Q: An arginine sits in a target loop, with a nanobody modelled around it. The target is an integrase DNA-binding domain-containing protein from uncultured Oscillibacter sp., possibly just one domain.

Target: MPDKRKDSKGRTLRNDETQQPDGRYKFRYTYENGERRTVYSWKLVATDKLKDGQRGQESLREKEKRILKDLDGHIKTKRGESYS

Starting nanobody: QVQLVESGGGSVQAGGSLRLSCAASGSTSEIYADGWFRQAPGKEREGVAALFYDLGTTYYANSVKGRFTVSLDNAKNTVYLQMNSLKPEDTALYYCAASLRPITTISNLADWAYWGQGTQVTVSA

What surrounds that arginine?

A: Target Arg55 meets the nanobody's Ile31 and Asp34 in CDR1, Tyr53 in CDR2, and framework Leu72 and Asn77, numbered sequentially. Every structure and binding verdict here comes from computation, not experiment. Changes are always in the nanobody, and each mutant is compared with the parent, the best design so far.

Q: Evaluate D54L with G56Y: better binder, worse or equivalent?

A: Much worse, by prediction, with no reliable pose. Leucine cannot keep the salt bridges from CDR2's Asp54 to target Lys63 and Arg66, while tyrosine adds bulk beside target Tyr40. Either could be responsible.

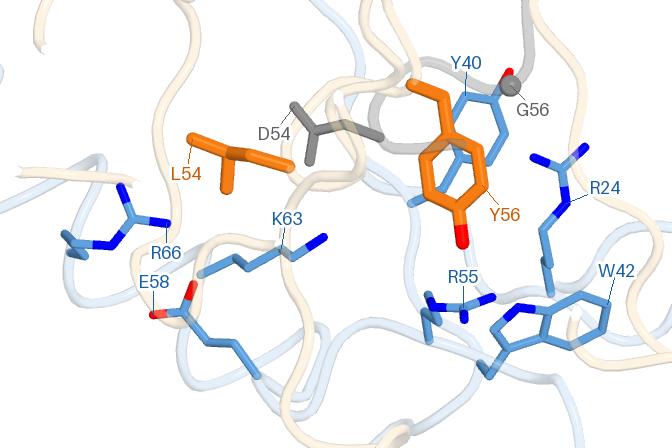
D54L and G56Y near target Tyr40, Lys63 and Arg66, with old side chains gray, new ones orange and target residues blue. These views use one predicted model apiece and draw its polar contacts as dashes; the description keeps to bonds found in a majority of the models.

Q: Classify binding after Y32L, D34L, Y53R and D54N: increased, decreased or unchanged?

A: Sharply decreased in the prediction, leaving the pose uncertain. Asp34's salt bridge to target Arg55 goes, and a positive charge replaces the ring beside that arginine, plausibly repelling it.

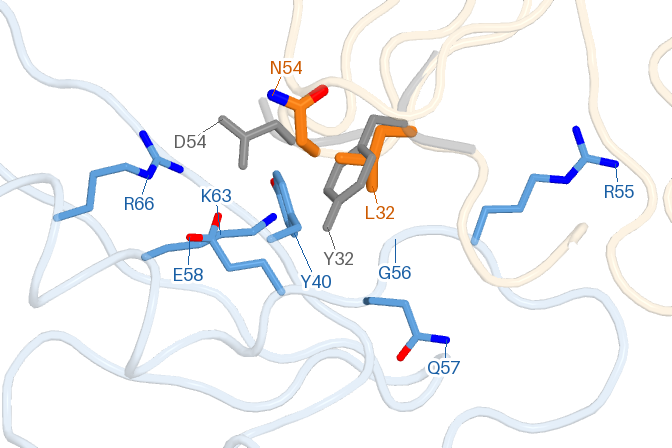
D54N and Y32L overlaid near target Gly56, Glu58 and Lys63.

Q: Do Y32K, Y53W and L55P weaken or strengthen the grip?

A: They are predicted to weaken it, and no clear pose emerges. The tyrosines that lay against target Arg55, Gly56 and Glu58 are replaced, and proline may constrain CDR2.

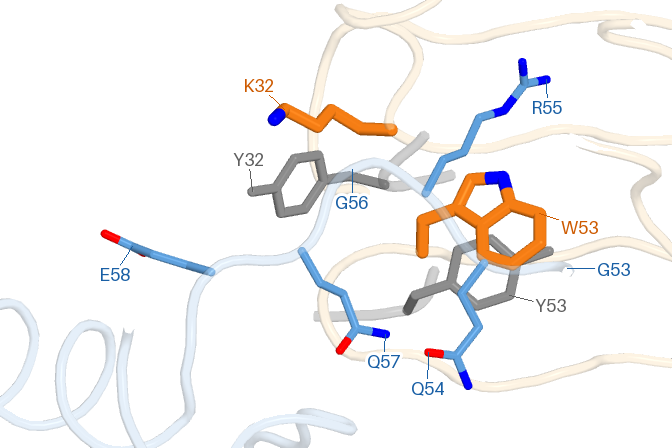
Y53W and Y32K near target Arg55 and Glu58.

Q: After S29Q, Y32Q, L55W and G56L, how well does it bind?

A: Probably less well, the model suggests, without settling on a pose. Ser29 and Tyr32 hydrogen-bonded to target Gln57 and Glu58, respectively. Glutamine has a different reach, and the larger CDR2 residues may crowd target Tyr40.

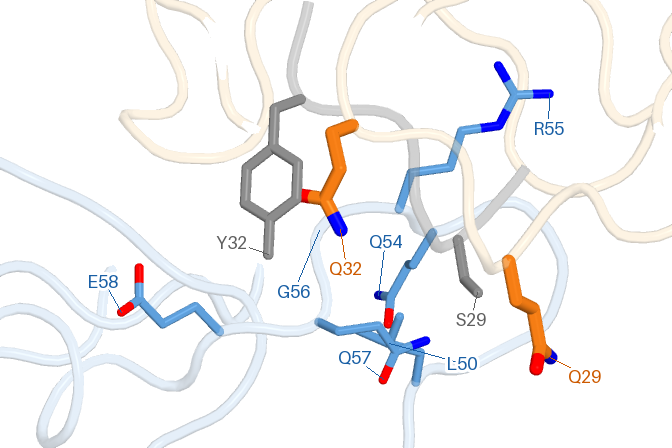
S29Q and Y32Q near target Gln57 and Glu58.

Q: Do T28E, I31Q, D54I and L55R favour binding or disfavour it?

A: They strongly disfavour predicted binding, and placement is unreliable. Ile31's nonpolar surface against target Arg55 turns polar, while isoleucine at 54 offers target Lys63 and Arg66 no countercharge.

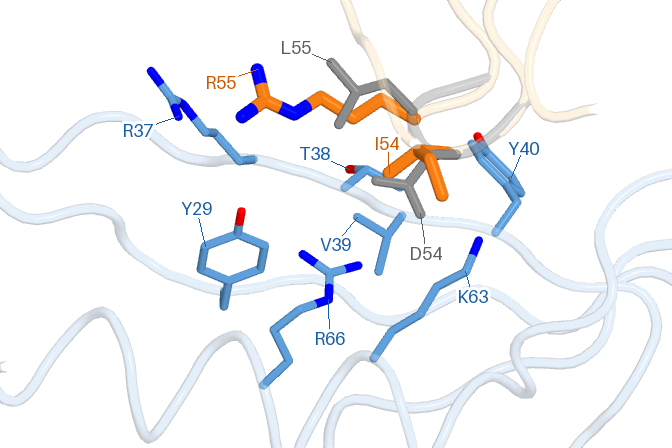
D54I and L55R overlaid near target Tyr40, Lys63 and Arg66.

Q: True or false: I31A, Y53D and G56Y would favour binding.

A: False; predicted binding falls steeply, with no trustworthy pose. Ile31 and Tyr53 both rested against target Arg55, and their smaller replacements may leave it poorly covered.

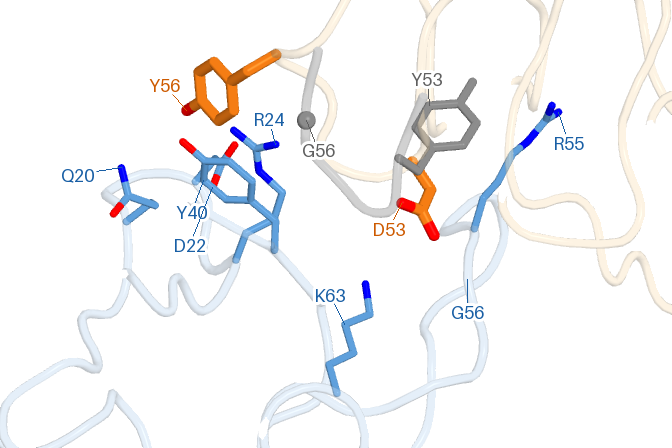
Y53D and G56Y overlaid near target Tyr40 and Arg55.

Q: Is the mutant with D34E, D54A and T58P better, worse or equivalent?

A: Far worse, as computed, and without a dependable pose. Glutamate keeps the charge facing target Arg55, so suspicion falls more on losing Asp54's polar side chain or on proline restricting CDR2.

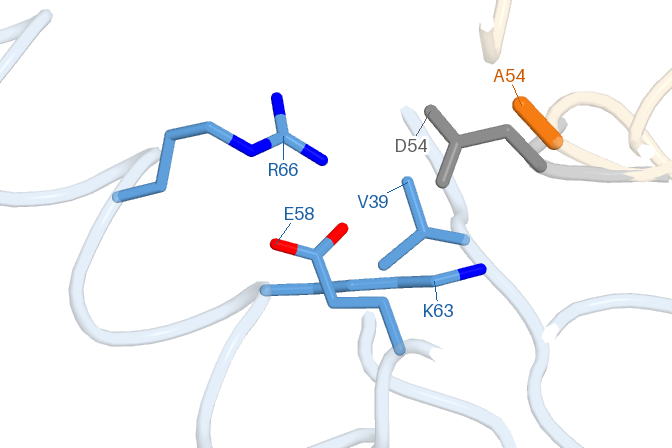
D54A overlaid near target Glu58, Lys63 and Arg66.

Q: Classify the effect of E30S, G56D and P102N on binding.

A: Increased, by prediction, so this becomes the parent. Ser30 and Asp56 make no lasting contact, and CDR3's Asn102 only grazes target Glu58, so the benefit may be indirect. Ser29 now leans on target Leu50, and Tyr32 and Asp54 on target Gln57. Ser29 loses its hydrogen bond to that glutamine, and Tyr32 leaves target Glu58.

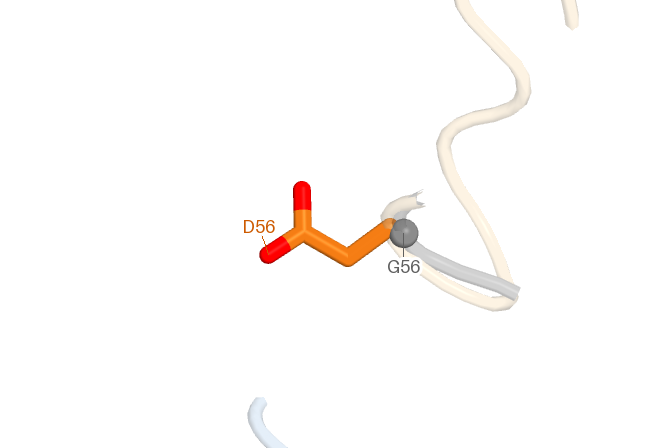
G56D with the old binder overlaid on the new pose, and no target residue close enough to draw.

Q: Do D34E and D54N tighten or loosen the grip?

A: They tighten the modelled grip, and both carry forward. Glu34 keeps the salt bridge to target Arg55. Asn54 gives up those to target Lys63 and Arg66, but replaces a like-charge encounter with target Glu58 with a hydrogen bond. That trade plausibly helps, although D54N also appeared in an earlier losing combination.

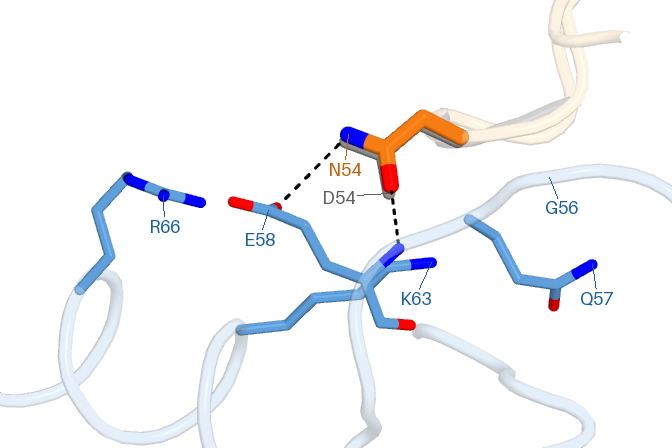
D54N near target Glu58, Lys63 and Arg66.

Q: How well does it bind after S29F, N54G and N108E?

A: Probably far less well, with no convincing modelled pose. Phenylalanine may be too large where Ser29 meets target Leu50, and glycine removes the amide that bonded to target Glu58. Asn108 had no steady contact.

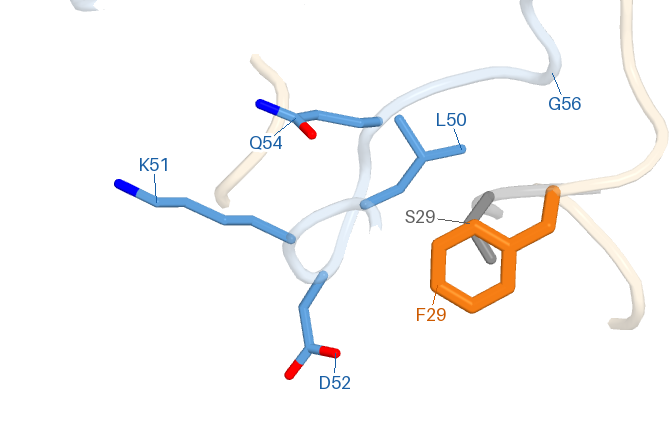
S29F near target Leu50 and Gly56.

Q: Do S30R, L55E, D56G and R101G favour binding?

A: They heavily disfavour it in the prediction. Only Asp56 even brushed the target, at Tyr40, and none of the replacements makes steady contact. The contacts do not explain this loss.

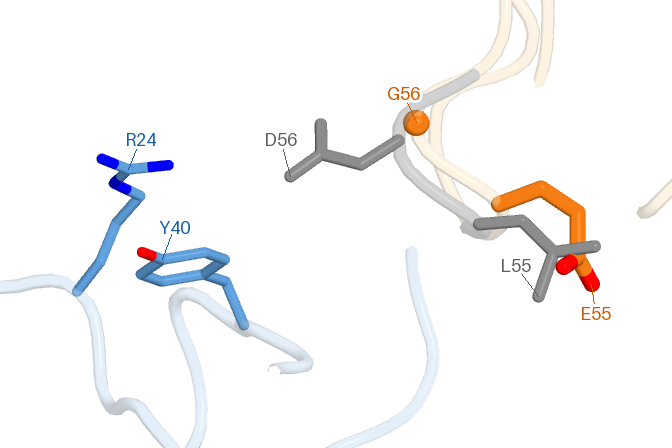
L55E and D56G near target Arg24 and Tyr40.

Q: True or false: Y32N, E34D, I103A and A110S would favour binding.

A: True, as predicted, making this the new parent. Asn32's small amide suits exposed backbone, and it hydrogen-bonds to that of target Gln57, where tyrosine only packed. Asp34 keeps the bridge to target Arg55, and the changed CDR3 residues stay off the interface. Ser29 shifts its backbone bond from target Gly56 to Gln57, Tyr53 takes over from Asn54 in bonding to target Lys63, and Asn54 loses a bond to target Glu58. No single change can be credited.

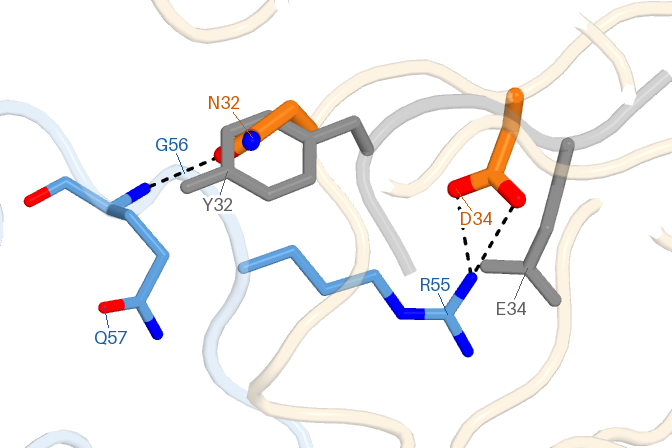
Y32N and E34D near target Arg55 and Gln57.

Q: Evaluate D34L with Y53W.

A: A much worse predicted binder, with no secure pose. Both changes border target Arg55: leucine cannot pair with its charge, and tryptophan may not fit Tyr53's place.

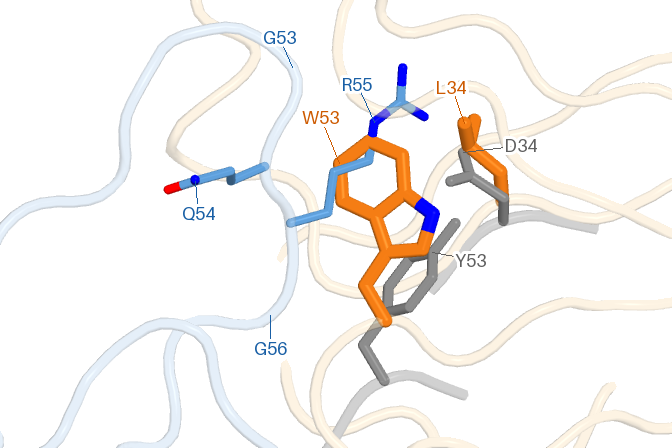
Y53W and D34L overlaid near target Arg55 and Gly56.

Q: With S30K, N32D, D34Y and Y53N, does binding increase, decrease or hold?

A: It is computed to decrease greatly, and the nanobody sits differently. Lys30 meets target Glu58, Asp32 pairs with target Lys63, and Asn53 lies against target Tyr40. These apparently cannot make up for positions 34 and 53 abandoning target Arg55.

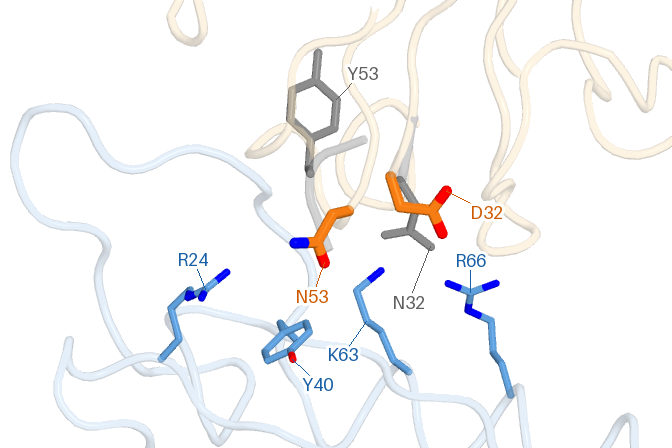
Y53N and N32D near target Tyr40 and Lys63, with the old binder overlaid on the new pose.

Q: Do I31M and Y53F strengthen or weaken the grip?

A: They weaken the predicted grip. Both residues still rest on target Arg55 and keep their backbone bonds, so the contacts give no explanation. Isoleucine's branched shape or tyrosine's hydroxyl may matter.

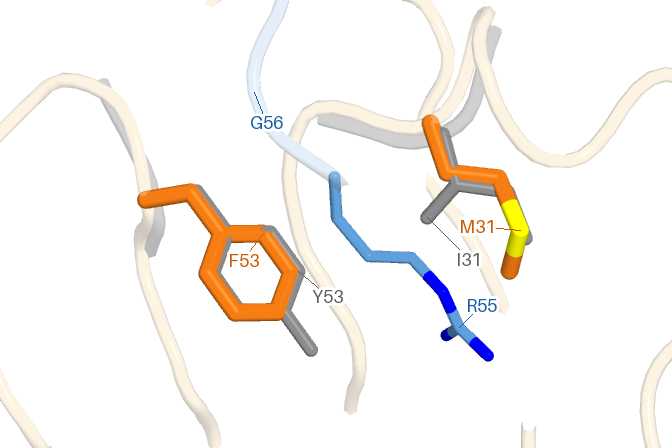
Y53F and I31M near target Arg55 and Gly56.

Q: After T28S, I31S and N32V, how does it bind?

A: Much less well, the prediction suggests. Ser31 keeps the backbone bond to target Gly56 but no longer covers target Arg55. Val32 touches target Gln57 without hydrogen-bonding, and Ser29 slips from target Leu50 to Asp52. CDR1 seems to need more than backbone pairing.

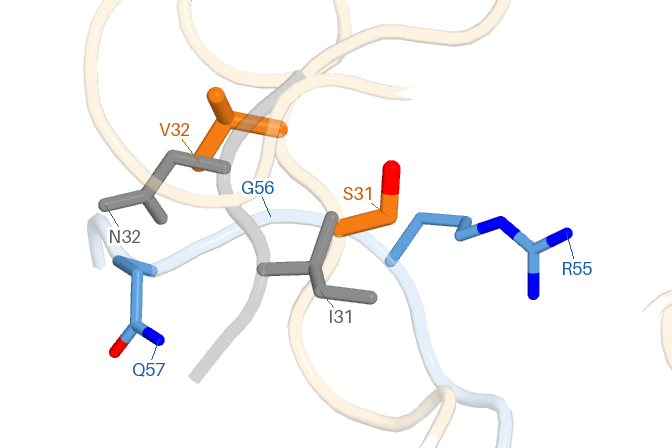
I31S and N32V near target Arg55, Gly56 and Gln57.

Q: Do D34T, Y53V and N54G favour or disfavour binding?

A: They are predicted to disfavour it strongly, and the pose is unresolved. The acid and ring beside target Arg55 both go, as does the amide lying against target Glu58.

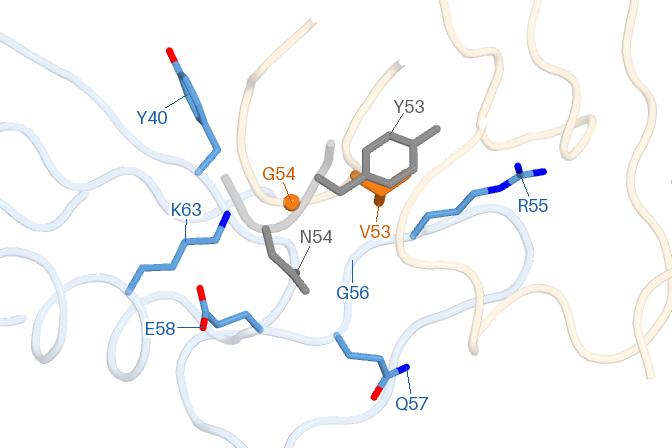
N54G and Y53V overlaid near target Arg55 and Glu58.

Q: True or false: Y53E and D56E would favour binding.

A: False; computed binding is far poorer, with no credible pose. Glutamate lacks Tyr53's flat surface for target Arg55 and Gly56. In this parent, Asp56 touches target Val39, bonds to target Tyr40's backbone and pairs with target Lys63, an arrangement a longer acid may upset.

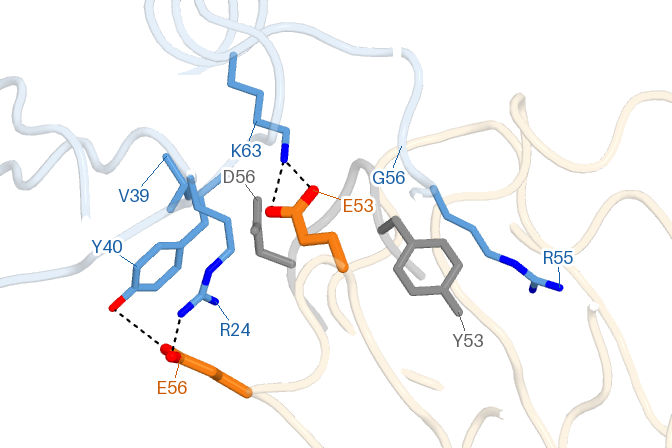
Y53E and D56E near target Tyr40, Arg55 and Lys63.

Q: Which design is best overall?

A: The one carrying E30S, Y32N, D54N, G56D, P102N, I103A and A110S. It is predicted to bind far better than the start, with moderate confidence in its interface.

Final nanobody: QVQLVESGGGSVQAGGSLRLSCAASGSTSSINADGWFRQAPGKEREGVAALFYNLDTTYYANSVKGRFTVSLDNAKNTVYLQMNSLKPEDTALYYCAASLRNATTISNLSDWAYWGQGTQVTVSA

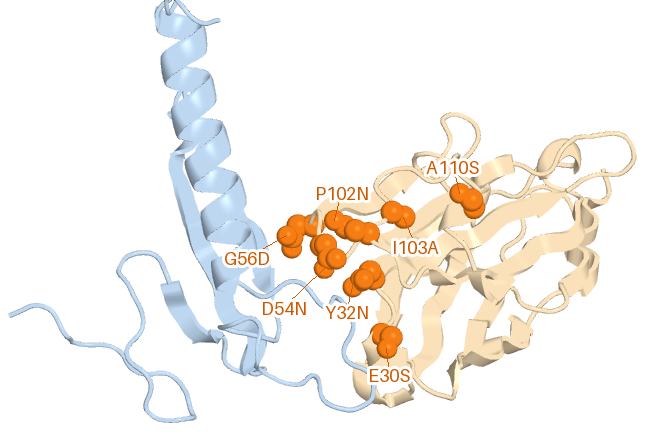
The final complex, with the target pale blue, the binder pale orange and side chains differing from the start as orange spheres.

Q: What does this target want from a binder?

A: The predictions favour enclosing target Arg55 with an acid at nanobody position 34, either aspartate or glutamate, and packing from Ile31 and Tyr53, backed by framework Leu72 and Asn77. Along the target's Gly56 to Glu58 stretch, they favour small polar residues that hydrogen-bond to backbone: Ser29, Asn32 and Asn54. The nanobody's Asp56 supplies a short acid for target Lys63, while CDR3 contributes little contact.

They argue against replacing Ile31 or Tyr53 even conservatively, removing the acid at 34, placing glycine or nonpolar residues at 54, or adding bulk at 29 or 56. Every mutant combines changes, so these preferences are inferred from patterns rather than isolated effects.